# Varying a minibinder against a Bacteroidota thiamine-binding protein domain-containing protein

Target sequence: MNHKVNLAIQVLPTTEHTHPYEIIDKVIELINQRGYNHMVCPFETVVECSMDEALKLIADIHHECYQYDTQSMLVNIKIHSHKHKDAFIDDKMAKYK

Starting binder, 63 residues: SEEEEQREYIRELVRRIKDFAKKQGWRVRIRAYDDIIEVQFIVEKGKPYYESDVDVDVEVEEE

Computed backbone of the complex, before any changes:
């Protein structure tokens, strides 16, 4: 399936020494580099991508986080999707503009 | 019906997430309803993979 889902990702790493914000900043930078339409929020980053792209992104985030002294991580995800139409950030935000 | 198509679609996505978590060796909780899927991956460094560590709890509501 290649149509877009709306994906919210929150990454909560547990480390020995590295400040978690350093890792979270790297996760956001990784998302920026992918070129997806996205919105960085206080608790999570919302992304527009296909389901295949979402799973690959999650795997890549995992790889990046464990380049640090990460002992465990919790990844909270919400996915909004319909079979026959894309889910867009702008559709959710339109009434607030 | 479009409603039944949507439920089948969500079940397919849940199955893909379950298969992904199993492939990675991650614990996962999945809750799906309507057009929303909530997922929690719990990933611990150095913990041995056991079949029981892929814990999938799926709830898909029917009308």
């Amino acid at each position: 399936m290649n149509h877009k889902v709306n994906l919210a990702i929150q990454v909560l790493p547990t480390t020995e020494h590295t400040h978690p914000y350093e890792i979270i900043d790297k996760v956001i930078e990784l998302i920026n580099q992918r070129g997806y339409n996205h919105m960085v929020c206080p608790f999570e980053t919302v992304v527009e991508c296909s389901m295949d792209e979402a799973l690959k992104l999650i795997a890549d985030i995992h790889h990046e986080c464990y380049q640090y002294d990460t002992q465990s991580m919790l990844v909270n995800i919400k996915i909004h999707s319909h079979k026959h139409k894309d889910a867009f950030i702008d559709d959710k935000m339109a009434k607030y503009k | 019906s479009e409603e039944e198509e949507q439920r089948e679609y969500i079940r397919e996505l849940v199955r893909r997430i379950k298969d992904f978590a199993k492939k990675q060796g991650w614990r996962v909780r999945i809750r799906a309803y309507d057009d929303i899927i909530e997922v929690q991956f719990i990933v611990e460094k150095g913990k041995p993979y056991y079949e029981s560590d892929v814990d999938v709890d799926v709830e898909v509501e029917e009308e």

The binder's second strand pairs with the target strand running from Q71 to H80. Its first helix covers target M51, L55 and I58 and reaches the S81–H84 loop. All structures and binding effects here are computed estimates, which experiments would have to confirm.

Each design is made from the best one so far, the parent. Changes always name binder residues.

## 1. Y9E/R16F/K45E

In the helix, Y9 hydrogen-bonds to target H3 and S81, and R16 salt-bridges target D52. Loop residue K45 rests against target Y66 and Q71. Predicted binding is greatly weakened relative to the parent. No reliable pose emerges, so contacts cannot show which change is responsible.

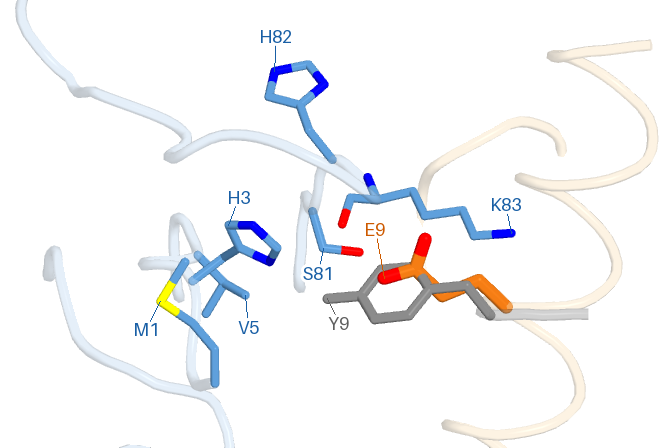
Y9E near target H3, S81 and H82, with the old side chain gray, the new one orange and target residues blue. Each close-up shows one of several predicted models, with close polar atoms joined by dashes; the text counts only contacts that most of the models share.

## 2. V43L/E44A/K45R

At the end of the pairing strand, V43 contacts target Y66 and M73, E44 target S72, and K45 target Y66 and Q71. With these changes in place, modelled binding is about the same as the parent's. L43 reaches target H62, while A44 and R45 make little contact. Preserved backbone pairing with target M73 may explain the tolerance.

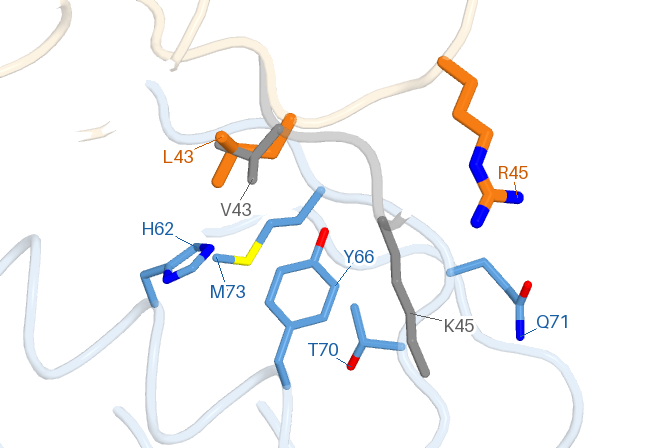
V43L and K45R beside target H62, Y66, Q71 and M73.

## 3. D35T/V39L/K45W

Loop residue D35 hydrogen-bonds to target H80 and H82, V39 pairs with target I77, and K45 leans on target Y66. The resulting binder is predicted to engage about as tightly as the parent. L39 adds packing against target I77, and W45 spreads across target H62, Y66, T70 and M73, perhaps offsetting the lost histidine bonds.

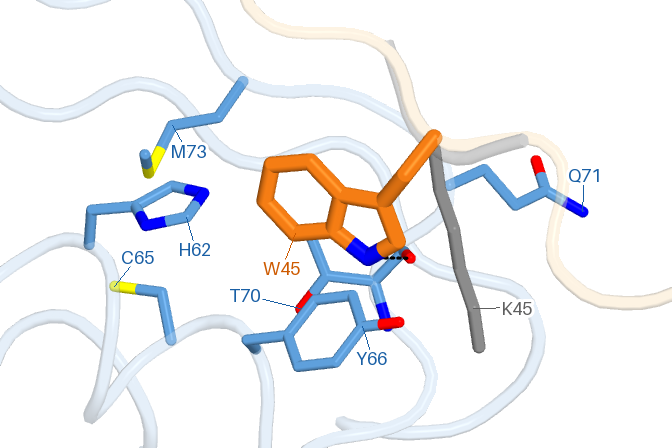
K45W among target H62, Y66, T70 and M73.

## 4. E44I/D55E

E44 lies against target S72, while D55, on the binder's third strand, has no lasting target contact. Per the model, the pair probably leaves recognition intact. I44 only grazes the target and E55 stays clear, suggesting neither contributes much.

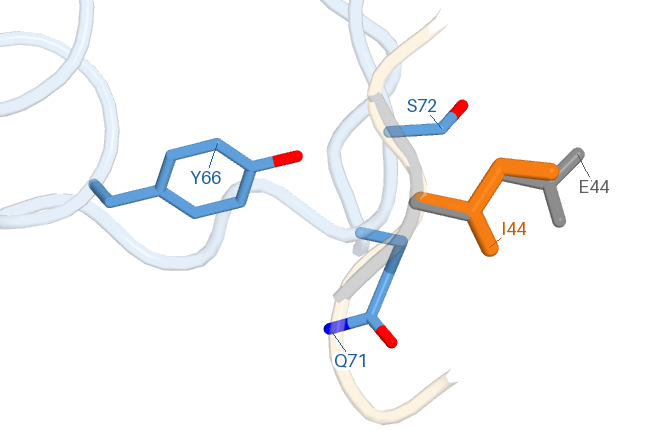
E44I near target Y66, Q71 and S72.

## 5. Y9H/R16I

Y9 sits between target H3 and the S81 loop, and R16 contacts target M51 and D52. The predicted binding call is essentially unchanged. H9 keeps the bond to target S81 and adds one to the H82 backbone, so a smaller polar ring seems adequate. I16 gives up the salt bridge, which appears dispensable here.

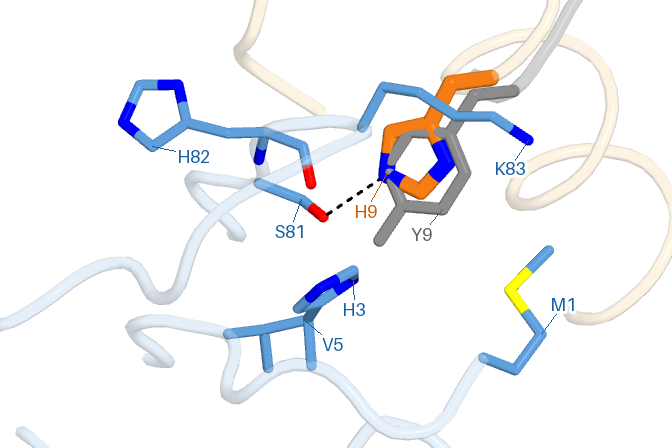
Y9H beside target H3, S81, H82 and K83.

## 6. V43S/K45R

V43 and K45 both touch target Y66 and pair with the target backbone. With both changes in place, computed binding is stronger than the parent's, and this design becomes the parent. The S43 hydroxyl bonds to target Y66, and R45 bonds to the backbone of target Y66, Y68 and T70. These polar links plausibly fasten the strand's end, although K45R brought no gain in design 2.

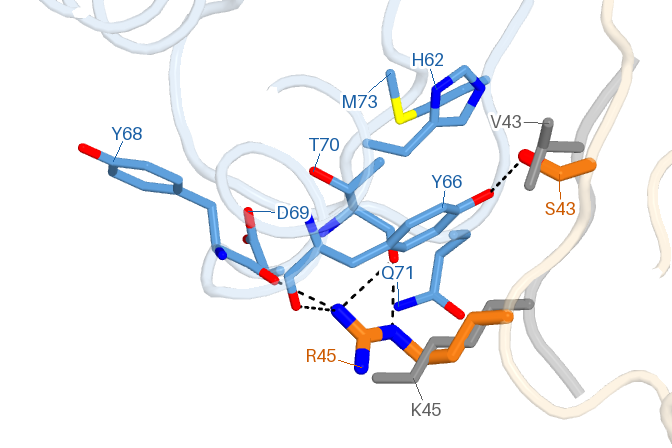
V43S and K45R with target Y66, Y68, T70 and Q71.

## 7. V28A/R45K

V28, on the first strand, makes no stable target contact, while R45 bonds to the backbone around target Y68. This binder is expected to engage about as tightly as the parent. K45 loses those bonds but still pairs with target Q71, hinting that S43 matters more to the preceding gain.

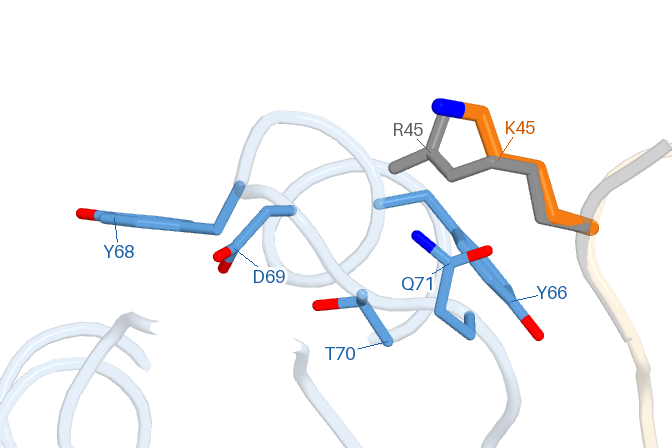
R45K near target Y66, Y68, T70 and Q71.

## 8. R16Y/W26Q/I42E

R16 salt-bridges target D52, loop residue W26 covers target I58 and H62, and I42 skims target M73 and L74. Per the model, these changes probably impair recognition. Y16 hydrogen-bonds to target D52, Q26 bonds to target H62, and E42 meets target L74. Losing tryptophan's nonpolar cover of I58 is one possible cause.

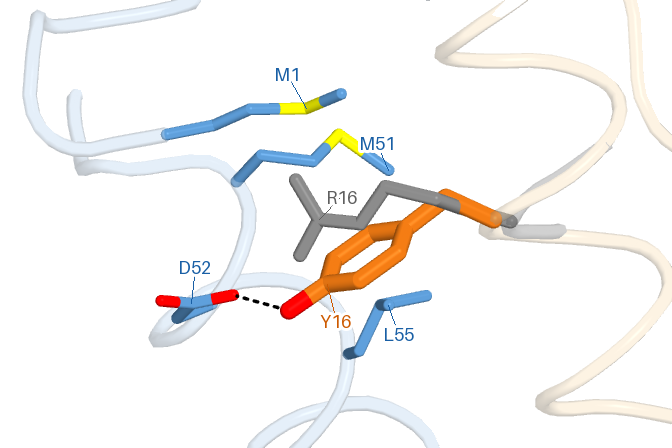
R16Y beside target M51, D52 and L55.

## 9. Q24E/R45K

Helix residue Q24 brushes target A59, and R45 bonds to the target backbone at Y66, Y68 and T70. Predicted binding is about level with the parent's. E24 stays peripheral, and K45 again sheds arginine's extra bonds, which seem to count for little.

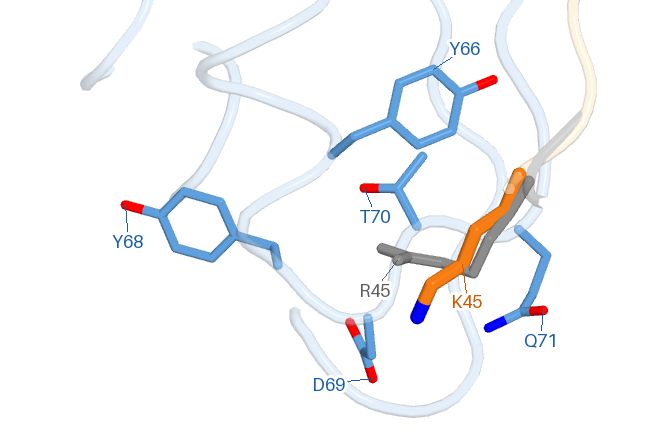
R45K alongside target Y66 and Y68–Q71.

## 10. Q6N/V39I/S43M

Helix residue Q6 bonds to the backbone of target S81 and K83, V39 contacts target I77, and S43 bonds to target Y66. With these changes, modelled binding is weaker than the parent's. The shorter N6 misses target S81, and M43 lacks serine's hydroxyl bond. Extra nonpolar contact from I39 and M43 apparently fails to compensate.

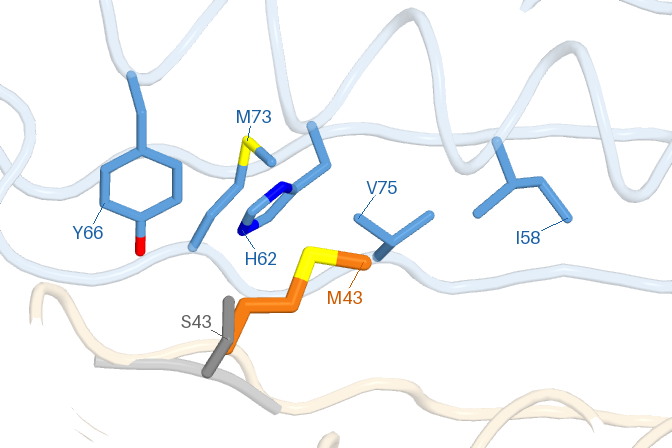
S43M among target H62, Y66, M73 and V75.

## 11. Q24R/I42Q

Q24 lightly touches target A59, as I42 does target M73 and L74. The binder bearing both changes is predicted to hold about as tightly as the parent. R24 remains marginal and Q42 settles against target L74, suggesting that position 42 need not be hydrophobic.

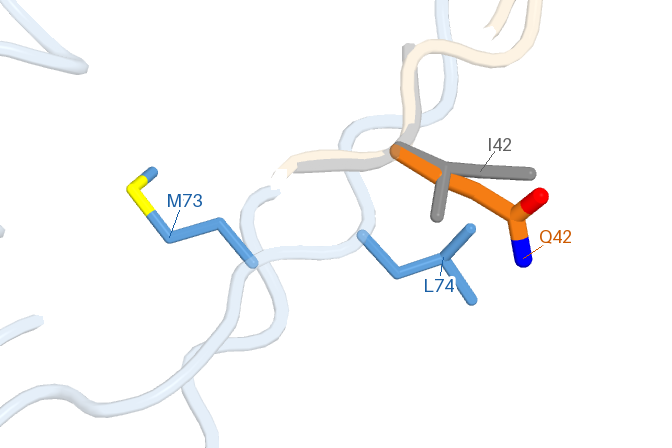
I42Q next to target M73 and L74.

## 12. Y9M/F41Y/I42Q

Y9 bonds to target H3 and S81, strand residue F41 nestles against target I58 and I77, and I42 skims target L74. The model suggests impaired recognition. M9 loses tyrosine's hydrogen bonds, while Y41 keeps its contacts but brings a hydroxyl into nonpolar surroundings. Either could be responsible, since I42Q was tolerated in design 11.

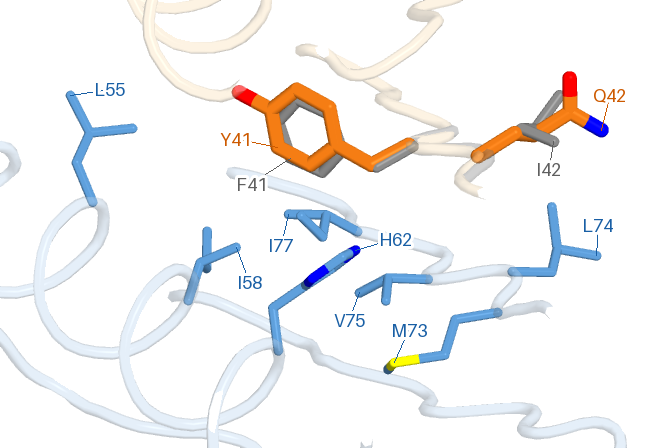
F41Y and I42Q with target I58, L74, V75 and I77.

## 13. R16Y/D35K/S43R

R16 pairs with the charge of target D52, D35 bonds to target H82, and S43 to target Y66. Computed binding is weakened relative to the parent. Y16 trades the salt bridge for a hydrogen bond and broader packing. K35 and R43 keep their backbone bonds but lose the side-chain ones, which may explain the decline.

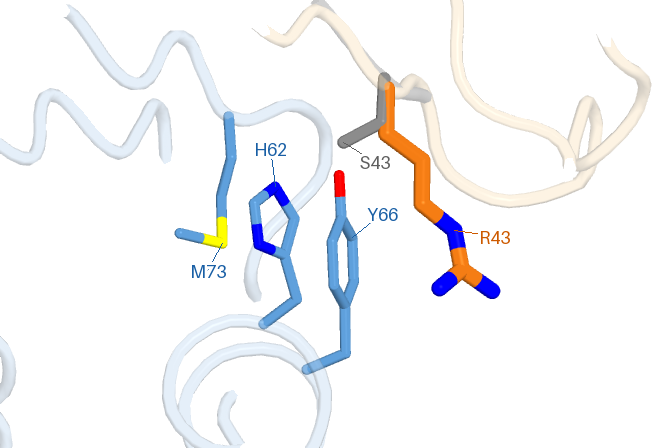
S43R near target H62, Y66 and M73.

## 14. Y9W/Q40K/S43N

Y9 hydrogen-bonds to target H3 and S81, Q40 to target N76, and S43 to target Y66. With all three replaced, predicted binding roughly matches the parent's. W9 still bonds to target S81, K40 to target N76, and N43 to target Y66 and now H62. Each replacement seems able to fill the old polar role.

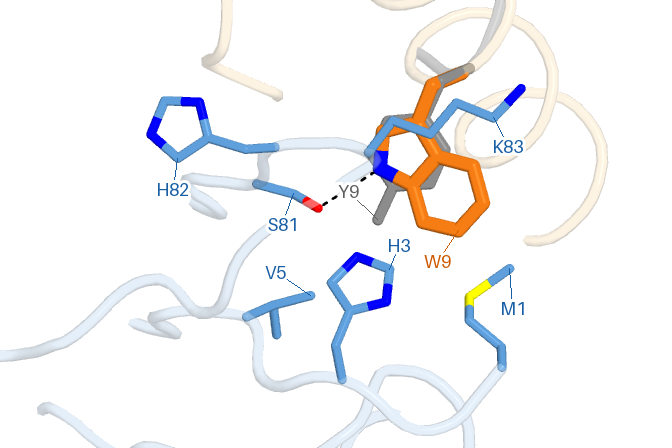
Y9W beside target H3, S81, H82 and K83.

## 15. Q6R/D35H/I37K

Q6 and D35 hold the target's S81–K83 loop, and I37 pairs with target I79. This binder is expected to engage less tightly than the parent. R6 and H35 lose steady contact and K37 loses its backbone pairing, suggesting that this end of the interface peels away.

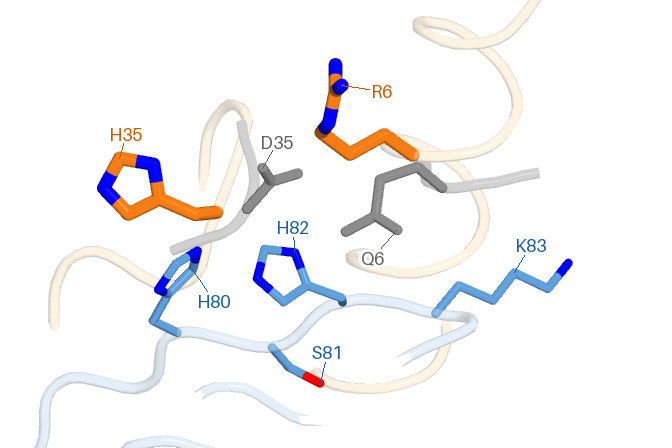
D35H and Q6R near target H80–K83.

## 16. F20M/E38R/V39A

Helix residue F20 covers target L55, I58 and A59, E38 salt-bridges target K78, and V39 touches target I77. Per the model, recognition probably stays intact. M20 retains target I58, R38 contacts target K78 without the bridge, and A39 still meets target I77. Neither the ring nor the charge pair appears essential.

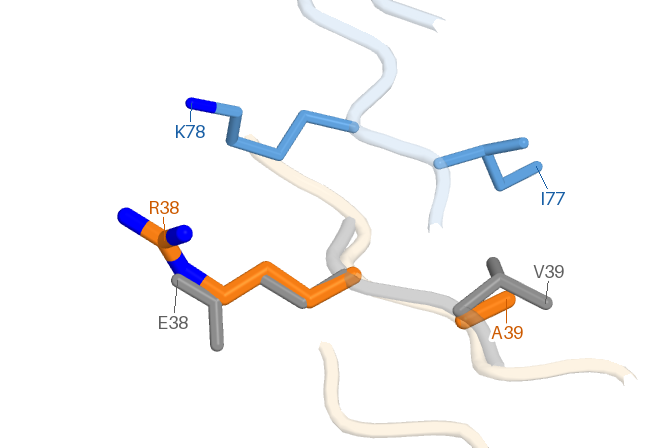
V39A and E38R beside target I77 and K78.

## 17. F20L/Q24E/E44V

F20 lies over target L55, I58 and A59, Q24 grazes target A59, and E44 contacts target S72. Predicted binding is improved, and this design becomes the parent. L20 keeps target L55 and I58, E24 hydrogen-bonds to target H63, and V44 makes little contact. Q24E formed no such bond in design 9, so the smaller leucine may help the helix settle, though no change is isolated.

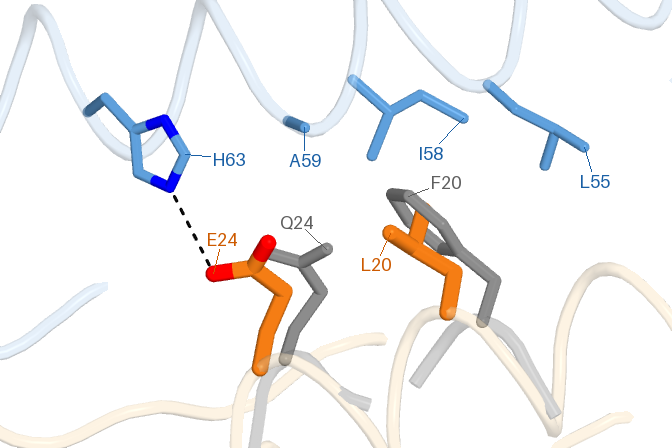
F20L and Q24E with target L55, I58, A59 and H63.

## 18. V39E/S43A

V39 sits against target I77, and the S43 hydroxyl bonds to target Y66. With both changes in place, modelled binding is far weaker than the parent's. Backbone pairing survives, but E39 puts a charge against nonpolar target I77 and A43 has no hydroxyl. Burying that charge is probably costly, and the lost bond may add to the penalty.

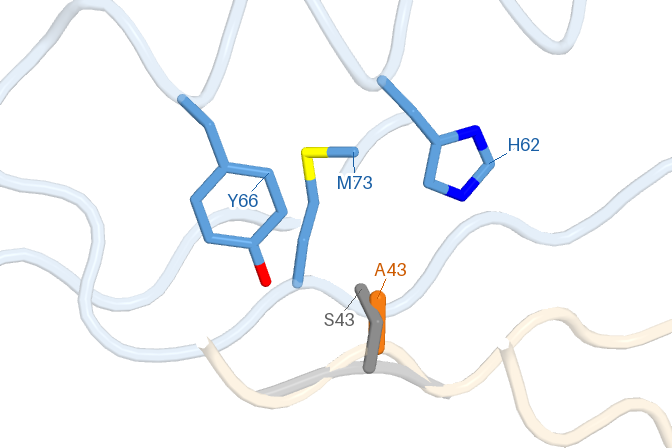
S43A near target H62, Y66 and M73.

## 19. E38Q/F41L/I42T

E38 touches target K78, F41 contacts target I58, H62, V75 and I77, and I42 brushes target L74. The new binder is predicted to engage about as tightly as the parent. Q38 loosens, L41 keeps only target V75, and T42 meets target L74. New bonds from binder W26 and S43 to target H62 may balance the lost packing.

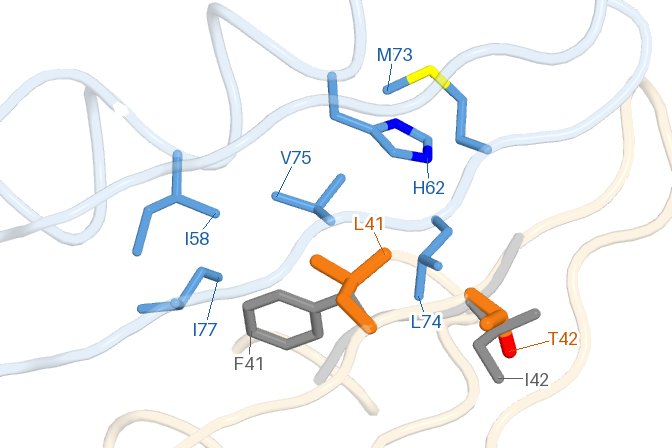
F41L and I42T among target I58, H62, L74 and V75.

## What the predictions favor

The best is design 17, which carries F20L/Q24E/V43S/E44V/K45R and is predicted to bind better than the start, with a confidently modelled interface.

Final sequence: SEEEEQREYIRELVRRIKDLAKKEGWRVRIRAYDDIIEVQFISVRGKPYYESDVDVDVEVEEE

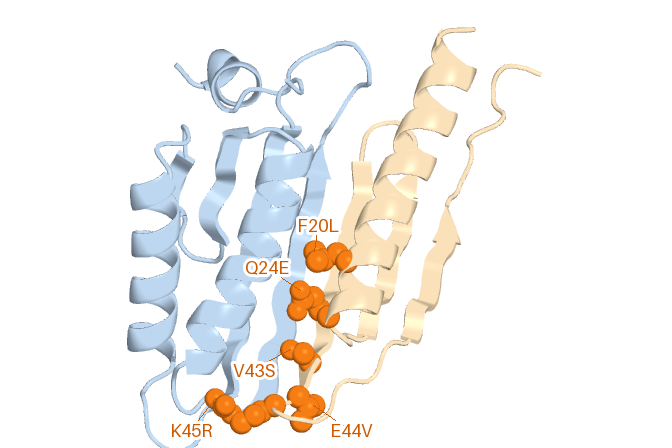
The final complex, target pale blue and binder pale orange, with side chains that differ from the start as orange spheres.

The predictions favor unbroken backbone pairing from binder positions 35, 37, 39, 41, 43 and 45 to target Q71–S81. Side-chain preferences are less certain because the changes come in groups. Binder position 43 appears to want a short polar residue, serine or asparagine, that bonds to target Y66. Position 9 suits a hydrogen-bonding aromatic ring, with Q6 and D35 helping it hold the target's S81 loop. Positions 20, 26, 39 and 41 suit hydrophobic side chains facing target L55, I58, V75 and I77, and binder E24 can add a bond to target H63.

Binder positions 38, 42, 44 and 45 accept varied side chains. Designs fare worse in the predictions when they include a charge at 37 or 39, an aromatic ring at 16, methionine or arginine in place of S43, or a replacement for Q6 or W26.